# Minibinder design against an Actinomycetes HNH nuclease domain-containing protein

The target is an HNH nuclease domain-containing protein from Actinomycetes, possibly a single domain of it.

Target sequence: MAVFLAVGPGGRVKVPVAISERTLKIVWSEAGGKCSLCRVLVLTPGTEADDPSVFGELAHIVAKSPGGPRAGGLDPDKLDLHDNLMLLCNKHHKQVDDQPNHFTVEKLRRLKRALRS

Starting binder: SEERREFRDLMLGAFDSWSAAAKRAKARGILTFNLDEWLKILAQMLLVAFGDIDLDEEKFRKLGVTDEVLERLKELRAFFKRNRAKIEEEHAQ

In silico complex, binder last:
């Protein structure tokens, strides 16, 4: 029988792991700033009035949330590491997560490996 | 292609140089920014590297970019210009 204990006053039960600056650099540079599915550059130049727009997102290959797309089978400590992340434009990030039976872990990992070639 | 891999490696090197400079500035209280602001600077570096915008050294210096980072960015842009066709080439299967 597993027993869960609450941490006393001032303690935290758990803090979610956040994507690090180093991980972001690796994923963005491997993708060259382009969507891993359609290869569109996921940023638009700024104007005199506004900074550049960034519409690229880091997509989890194995979902971080329980019950999410392609969830399960990966150590929680590895969910936010670069091997489990890929750069997608917002359109394809939504499609990949809405159609997880087509965009399987194996397909996404193959696409990510192709970026390194 | 080897040119695509080298471009990627040069890009990561420029990003690492910026990250190191930003950490030193942050430790001295000169610069504070979150991950989103850091990403916007990377986006500008990428736009310069691909030749989509000109390198505006004054603008980058105002953002806290050092001379070392600017040198790496110039090298990255020059490499892309020389090797654009091979870097952007789709490989035949």

Every structure and binding outcome here comes from prediction, and none has been measured.

## The surface around target Lys25, Trp28 and Ser29

The first variant swaps leucine 42 to methionine in the binder's second helix, where the leucine only grazes target Leu24. The modelled interface improves, and this becomes the best design so far. Met42 rests against target Trp28, and binder Ser19 gains a hydrogen bond to target Lys25. The longer, more flexible side chain probably reaches an aromatic ring that leucine cannot.

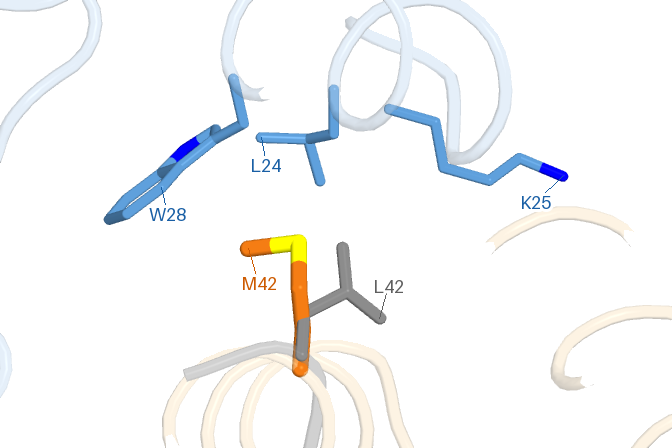
Leucine 42 to methionine beside target Leu24, Lys25 and Trp28, with the old side chain in gray, the new one in orange and target residues in blue. Each close-up shows one of several predicted models, with close polar atoms joined by dashes; the text follows the consensus of the predictions, so the two can differ.

In the first helix, binder Met11 lies against target Ser29 and Gly32. With methionine 11 to lysine, the design is far less likely to bind, by the model, and Met11 stays. No reliable placement of the binder emerges, perhaps because the swap brings a charge into a close-fitting spot with no partner to offset it.

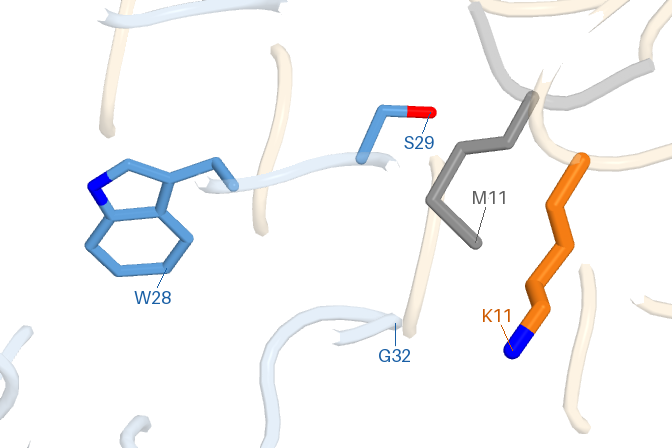
Methionine 11 to lysine, with target Trp28, Ser29 and Gly32.

Methionine 42 to tyrosine changes the binder residue that now meets target Trp28. Predicted affinity is much lower, so Met42 is kept. The complex is too uncertain to read contacts from, but a rigid, bulky ring may not fit a space that accepts leucine and methionine.

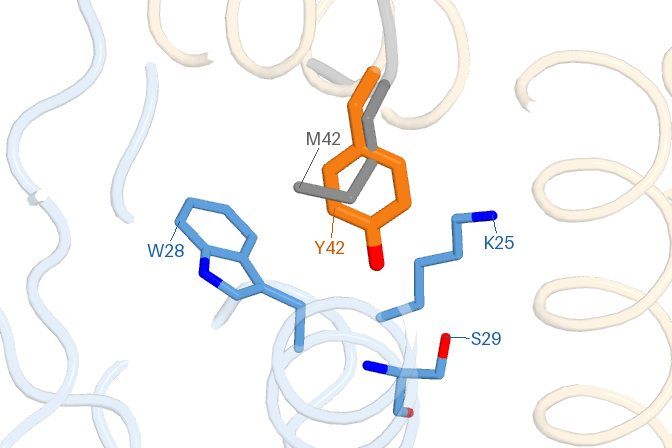
Methionine 42 to tyrosine, with target Lys25, Trp28 and Ser29.

The next variant pairs phenylalanine 15 to glutamate with tryptophan 38 to tyrosine. Binder Phe15, in the first helix, and Trp38, in the second, both touch target Lys25, and Trp38 also contacts and hydrogen-bonds to target Glu21. The modelled interface deteriorates sharply, and both swaps are dropped. The binder has no dependable position on the target. Less nonpolar cover for the long Lys25 side chain is a plausible cause, though neither swap can be singled out.

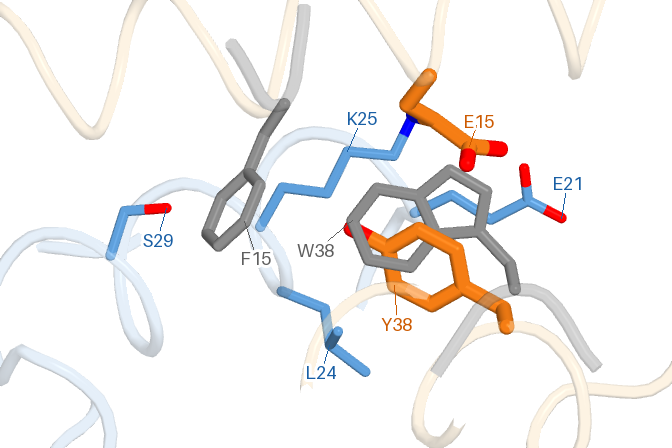
Phenylalanine 15 to glutamate and tryptophan 38 to tyrosine, with target Glu21, Leu24, Lys25 and Ser29.

Phenylalanine 15 to tyrosine, made alone, adds just a hydroxyl to the binder ring beside target Lys25. By the model, this variant is much less likely to bind, and Phe15 remains. With no trustworthy complex to inspect, the inference is that the hydroxyl lacks either room or a hydrogen-bond partner.

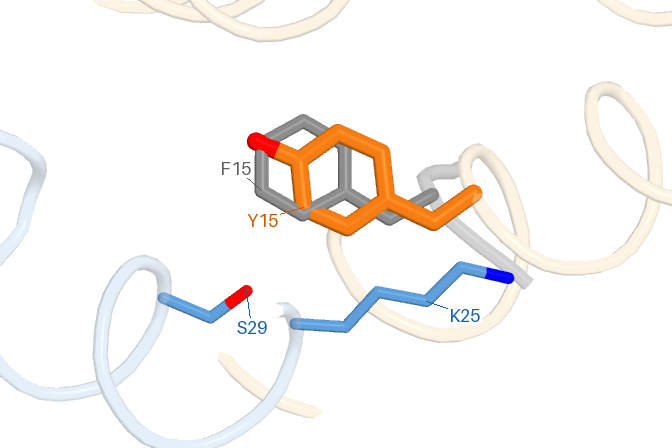
Phenylalanine 15 to tyrosine, with target Lys25 and Ser29.

Binder Leu46, in the second helix, contacts target Trp28 and Leu43. After the swap of leucine 46 to isoleucine, predicted affinity is higher, and Ile46 joins Met42 in the best design so far. It keeps both contacts and adds target Gly33. Moving the branch nearer the backbone seems to fit the same nonpolar volume more closely to this surface.

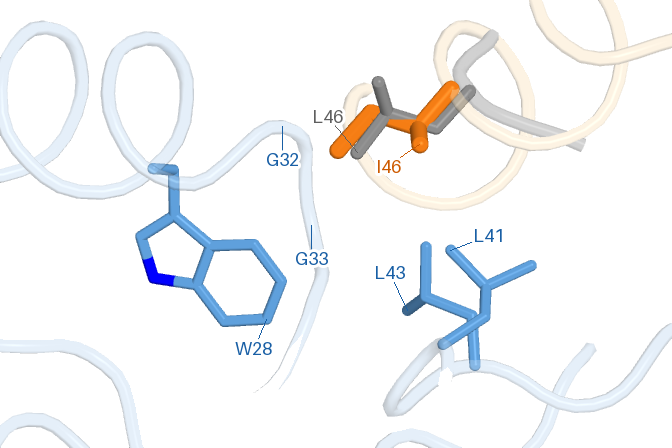
Leucine 46 to isoleucine, with target Trp28, Gly32, Gly33, Leu41 and Leu43.

## The binder's first helix

Methionine 11 to glutamine puts a polar side chain of similar length where the binder touches target Ser29. The modelled interface deteriorates badly, and the swap is discarded. The prediction settles on no clear arrangement. Since glutamine is neutral, the trouble it shares with lysine is probably polarity more than charge itself.

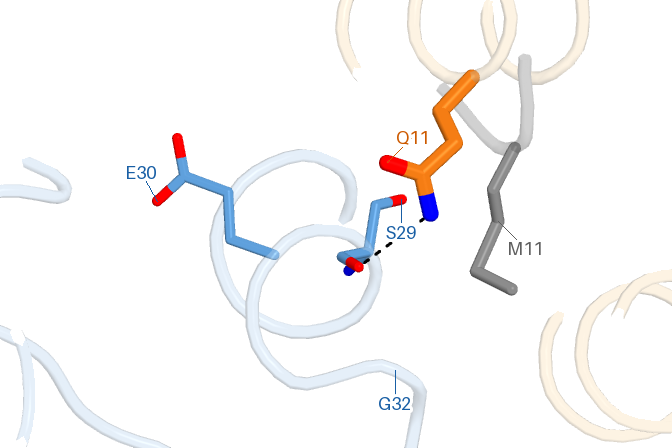
Methionine 11 to glutamine, with target Ser29, Glu30 and Gly32.

Arginine 5 to tyrosine comes together with leucine 12 to lysine. Binder Arg5 only brushes target Arg116, whereas Leu12 sits against target Lys25 and Ile26. Predicted affinity is far lower, and neither swap is retained. The new contacts cannot be trusted. A lysine at position 12 would trade nonpolar packing for a positive charge beside Lys25, which may explain the result, but the tyrosine could also contribute.

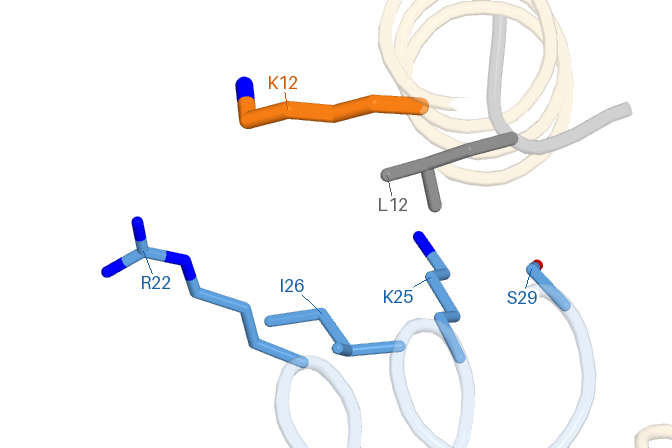
Leucine 12 to lysine, with target Arg22, Lys25, Ile26 and Ser29.

Methionine 11 to asparagine places a shorter amide at the binder's contact with target Ser29. The design is far less likely to bind, by the model, so Met11 stays again. No credible binding mode is found. Lysine, glutamine and asparagine differ in length and charge yet fare alike, suggesting that this site needs methionine's nonpolar character.

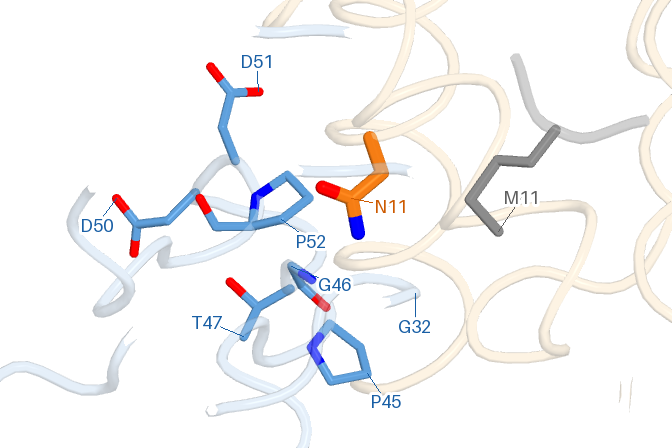
Methionine 11 to asparagine, overlaid on the earlier design's pose, with target residues including Gly32, Pro45, Asp51 and Pro52.

## The contact with target Leu43

Binder Ala43, in the second helix, touches target Leu43. Swapping alanine 43 to methionine makes predicted affinity much lower, and the alanine is kept. The binder's placement becomes uncertain, possibly because the helix lies too close to the target to accommodate a long side chain.

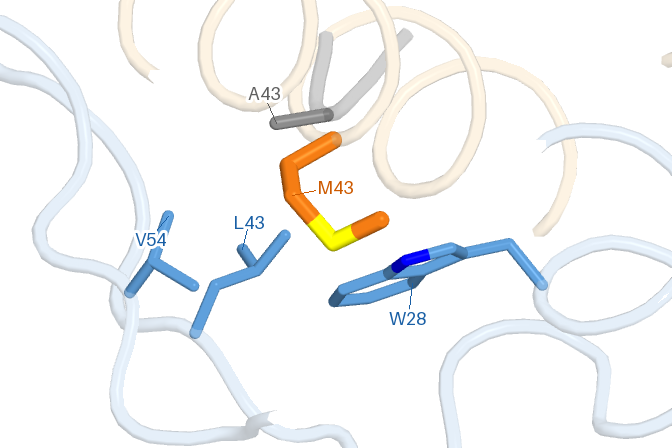
Alanine 43 to methionine, with target Trp28, Leu43 and Val54.

Alanine 43 to glycine removes the binder methyl group that meets target Leu43. The modelled interface deteriorates severely, leaving the best design so far unchanged. There is again no reliable complex. Glycine gives up the packing and tends to destabilize helices, so alanine probably suits this position by being both small and helix-friendly.

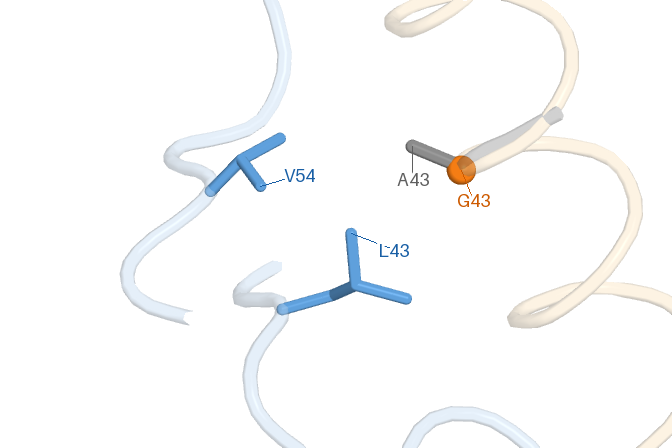
Alanine 43 to glycine, with target Leu43 and Val54.

## Along the target's Glu21–Glu30 helix and nearby loops

Leucine 12 to phenylalanine is combined with leucine 35 to glutamine. Binder Leu12 contacts target Lys25 and Ile26, while Leu35, in the second helix, contacts target Leu24. The variant is more likely to bind, by the model, and both swaps are carried forward. Phe12 keeps the same partners, Gln35 touches target Leu5 as well as Leu24, and binder Phe15 now reaches target Trp28. Broader packing may account for the gain, although the share of each swap is unknown.

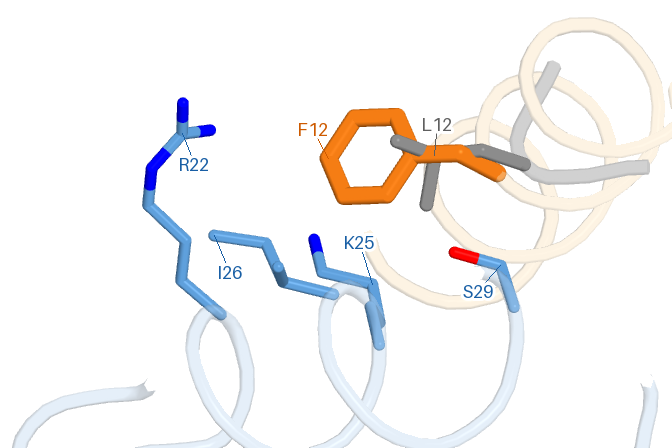
Leucine 12 to phenylalanine, with target Arg22, Lys25, Ile26 and Ser29.

Another variant joins serine 19 to aspartate with leucine 47 to phenylalanine. In the first helix, binder Ser19 hydrogen-bonds to target Glu21 and touches Lys25; in the second, Leu47 nestles among target Leu43, Pro45 and Pro52. Predicted affinity is far lower, and both swaps are set aside. The structure is too doubtful to show why. Aspartate could repel Glu21, phenylalanine could crowd the prolines, or both.

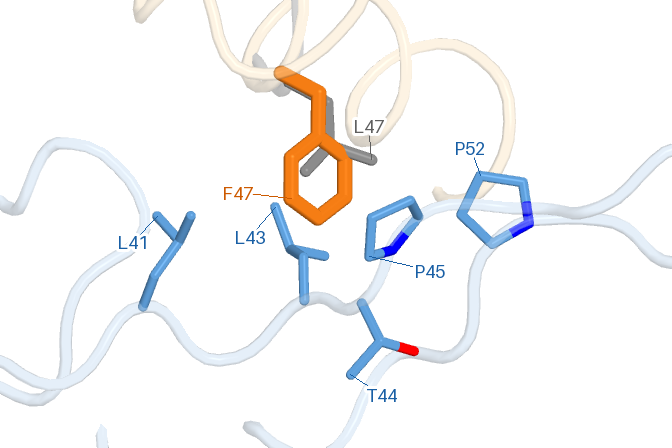
Leucine 47 to phenylalanine, with target Leu41, Leu43, Thr44, Pro45 and Pro52.

Arginine 8 to serine and tryptophan 38 to leucine shrink two binder side chains at once. Arg8, in the first helix, lies across target Ser29 and Glu30 and hydrogen-bonds to the backbone of target Arg116. Trp38 touches target Glu21, Leu24 and Lys25, with a hydrogen bond to Glu21. The modelled interface improves greatly, and both swaps enter the best design so far.

Ser8 hydrogen-bonds to the backbone of target Ser29 and Glu30, and Leu38 still touches Glu21 and Lys25. Binder Lys23 gains a salt bridge to target Glu21, and binder Met42 reaches target Lys25. Meanwhile, binder Arg4 loses a hydrogen bond to the backbone of target Ser117 and sits near the like-charged target Arg39. Smaller side chains may let the helices seat more closely, but neither swap is tested alone.

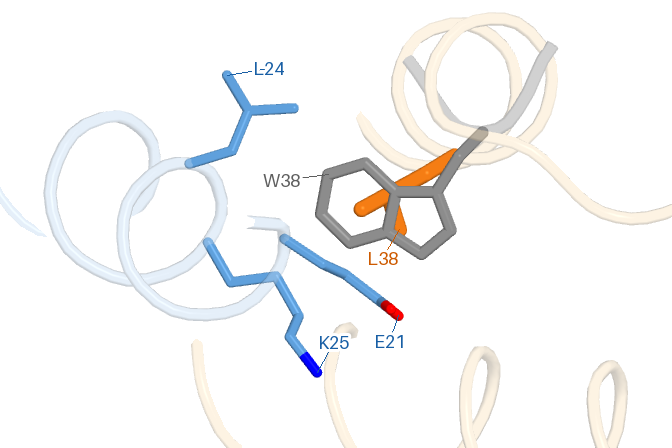
Tryptophan 38 to leucine, with target Glu21, Leu24 and Lys25.

Phenylalanine 12 to leucine is paired with aspartate 52 to valine. Binder Phe12 rests on target Lys25 and Ile26, and Asp52, in a binder loop, only skims target Leu41 and Pro45. Predicted affinity is about the same, and the variant is not adopted. Leu12 keeps both partners, while Val52 settles against Pro45. Either nonpolar residue appears to serve at position 12, unless the two swaps offset each other.

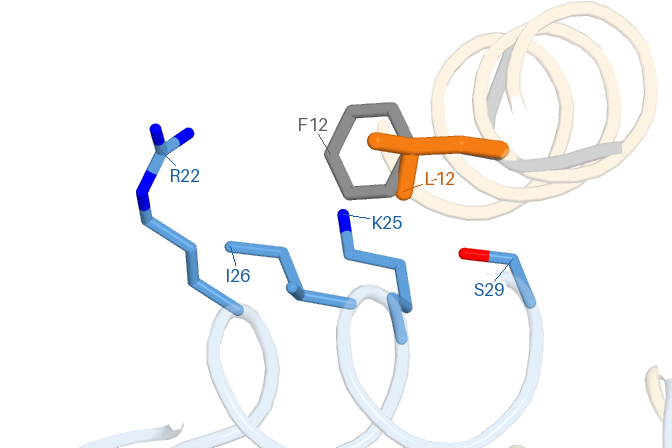
Phenylalanine 12 to leucine, with target Arg22, Lys25, Ile26 and Ser29.

Arginine 4 to methionine is also tried with phenylalanine 12 to leucine. Binder Arg4, early in the first helix, lies near target Arg39, and Phe12 touches target Lys25 and Ile26. By the model, this variant is far less likely to bind, and neither swap is kept.

Leu12 retains its partners, but Met4 makes only glancing contact with target Glu30 and Leu115. Binder Phe15 and Leu38 lose their contacts with target Trp28 and Lys25, respectively, and the salt bridge from binder Glu88 to target Lys34 breaks. Binder Asp16 gains a salt bridge to target Arg22, and binder His91 touches target Lys34. Because Leu12 is tolerated alongside Val52, suspicion falls on Met4, though the local contacts do not explain why removing a like-charge pair would hurt.

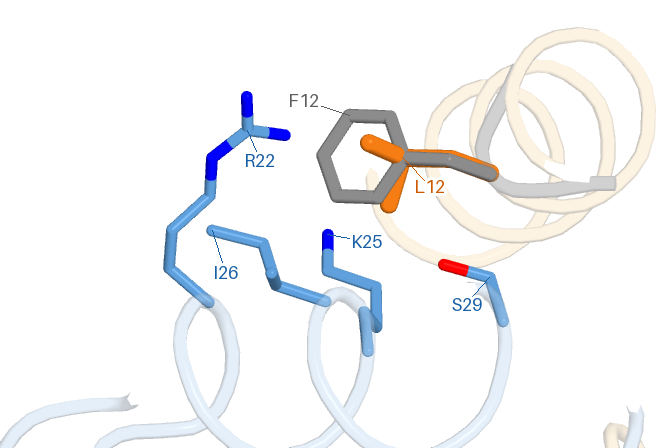
Phenylalanine 12 to leucine in this variant, with target Arg22, Lys25, Ile26 and Ser29.

## The whole interface

The best design overall carries Ser8, Phe12, Gln35, Leu38, Met42 and Ile46, and its predicted affinity is far higher than that of the starting binder.

Final binder: SEERREFSDLMFGAFDSWSAAAKRAKARGILTFNQDELLKIMAQMILVAFGDIDLDEEKFRKLGVTDEVLERLKELRAFFKRNRAKIEEEHAQ

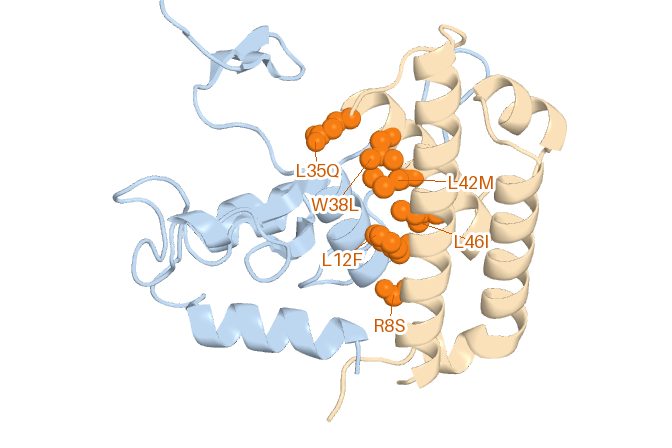
The final complex, with the target in pale blue, the binder in pale orange and side chains that differ from the start as orange spheres.

The predictions favor a closely fitted nonpolar core. Binder Phe15, Leu39, Met42 and Ile46 gather around target Trp28, while binder Phe12 and Leu38 help cover target Lys25 and binder Met11 meets target Ser29 and Gly32. Against the target's loops, they favor a small alanine at binder position 43, with binder Leu47 beside the prolines and Phe50 against target Gly32, Lys34 and Leu41.

Polar contacts surround this core in the favored design. Binder Ser8 and Gln35 hydrogen-bond to the target backbone, and binder Asp16, Lys23, Lys40 and Glu88 form salt bridges with target Lys25, Glu21, Asp51 and Lys34, respectively.

In the binder, the predictions argue against polar residues at 11, tyrosine at 15 or 42, and methionine or glycine at 43. With less certainty, since those swaps come in pairs, they favor serine at 8 together with leucine at 38, keeping Arg4, and avoiding lysine at 12, glutamate at 15, aspartate at 19 and phenylalanine at 47.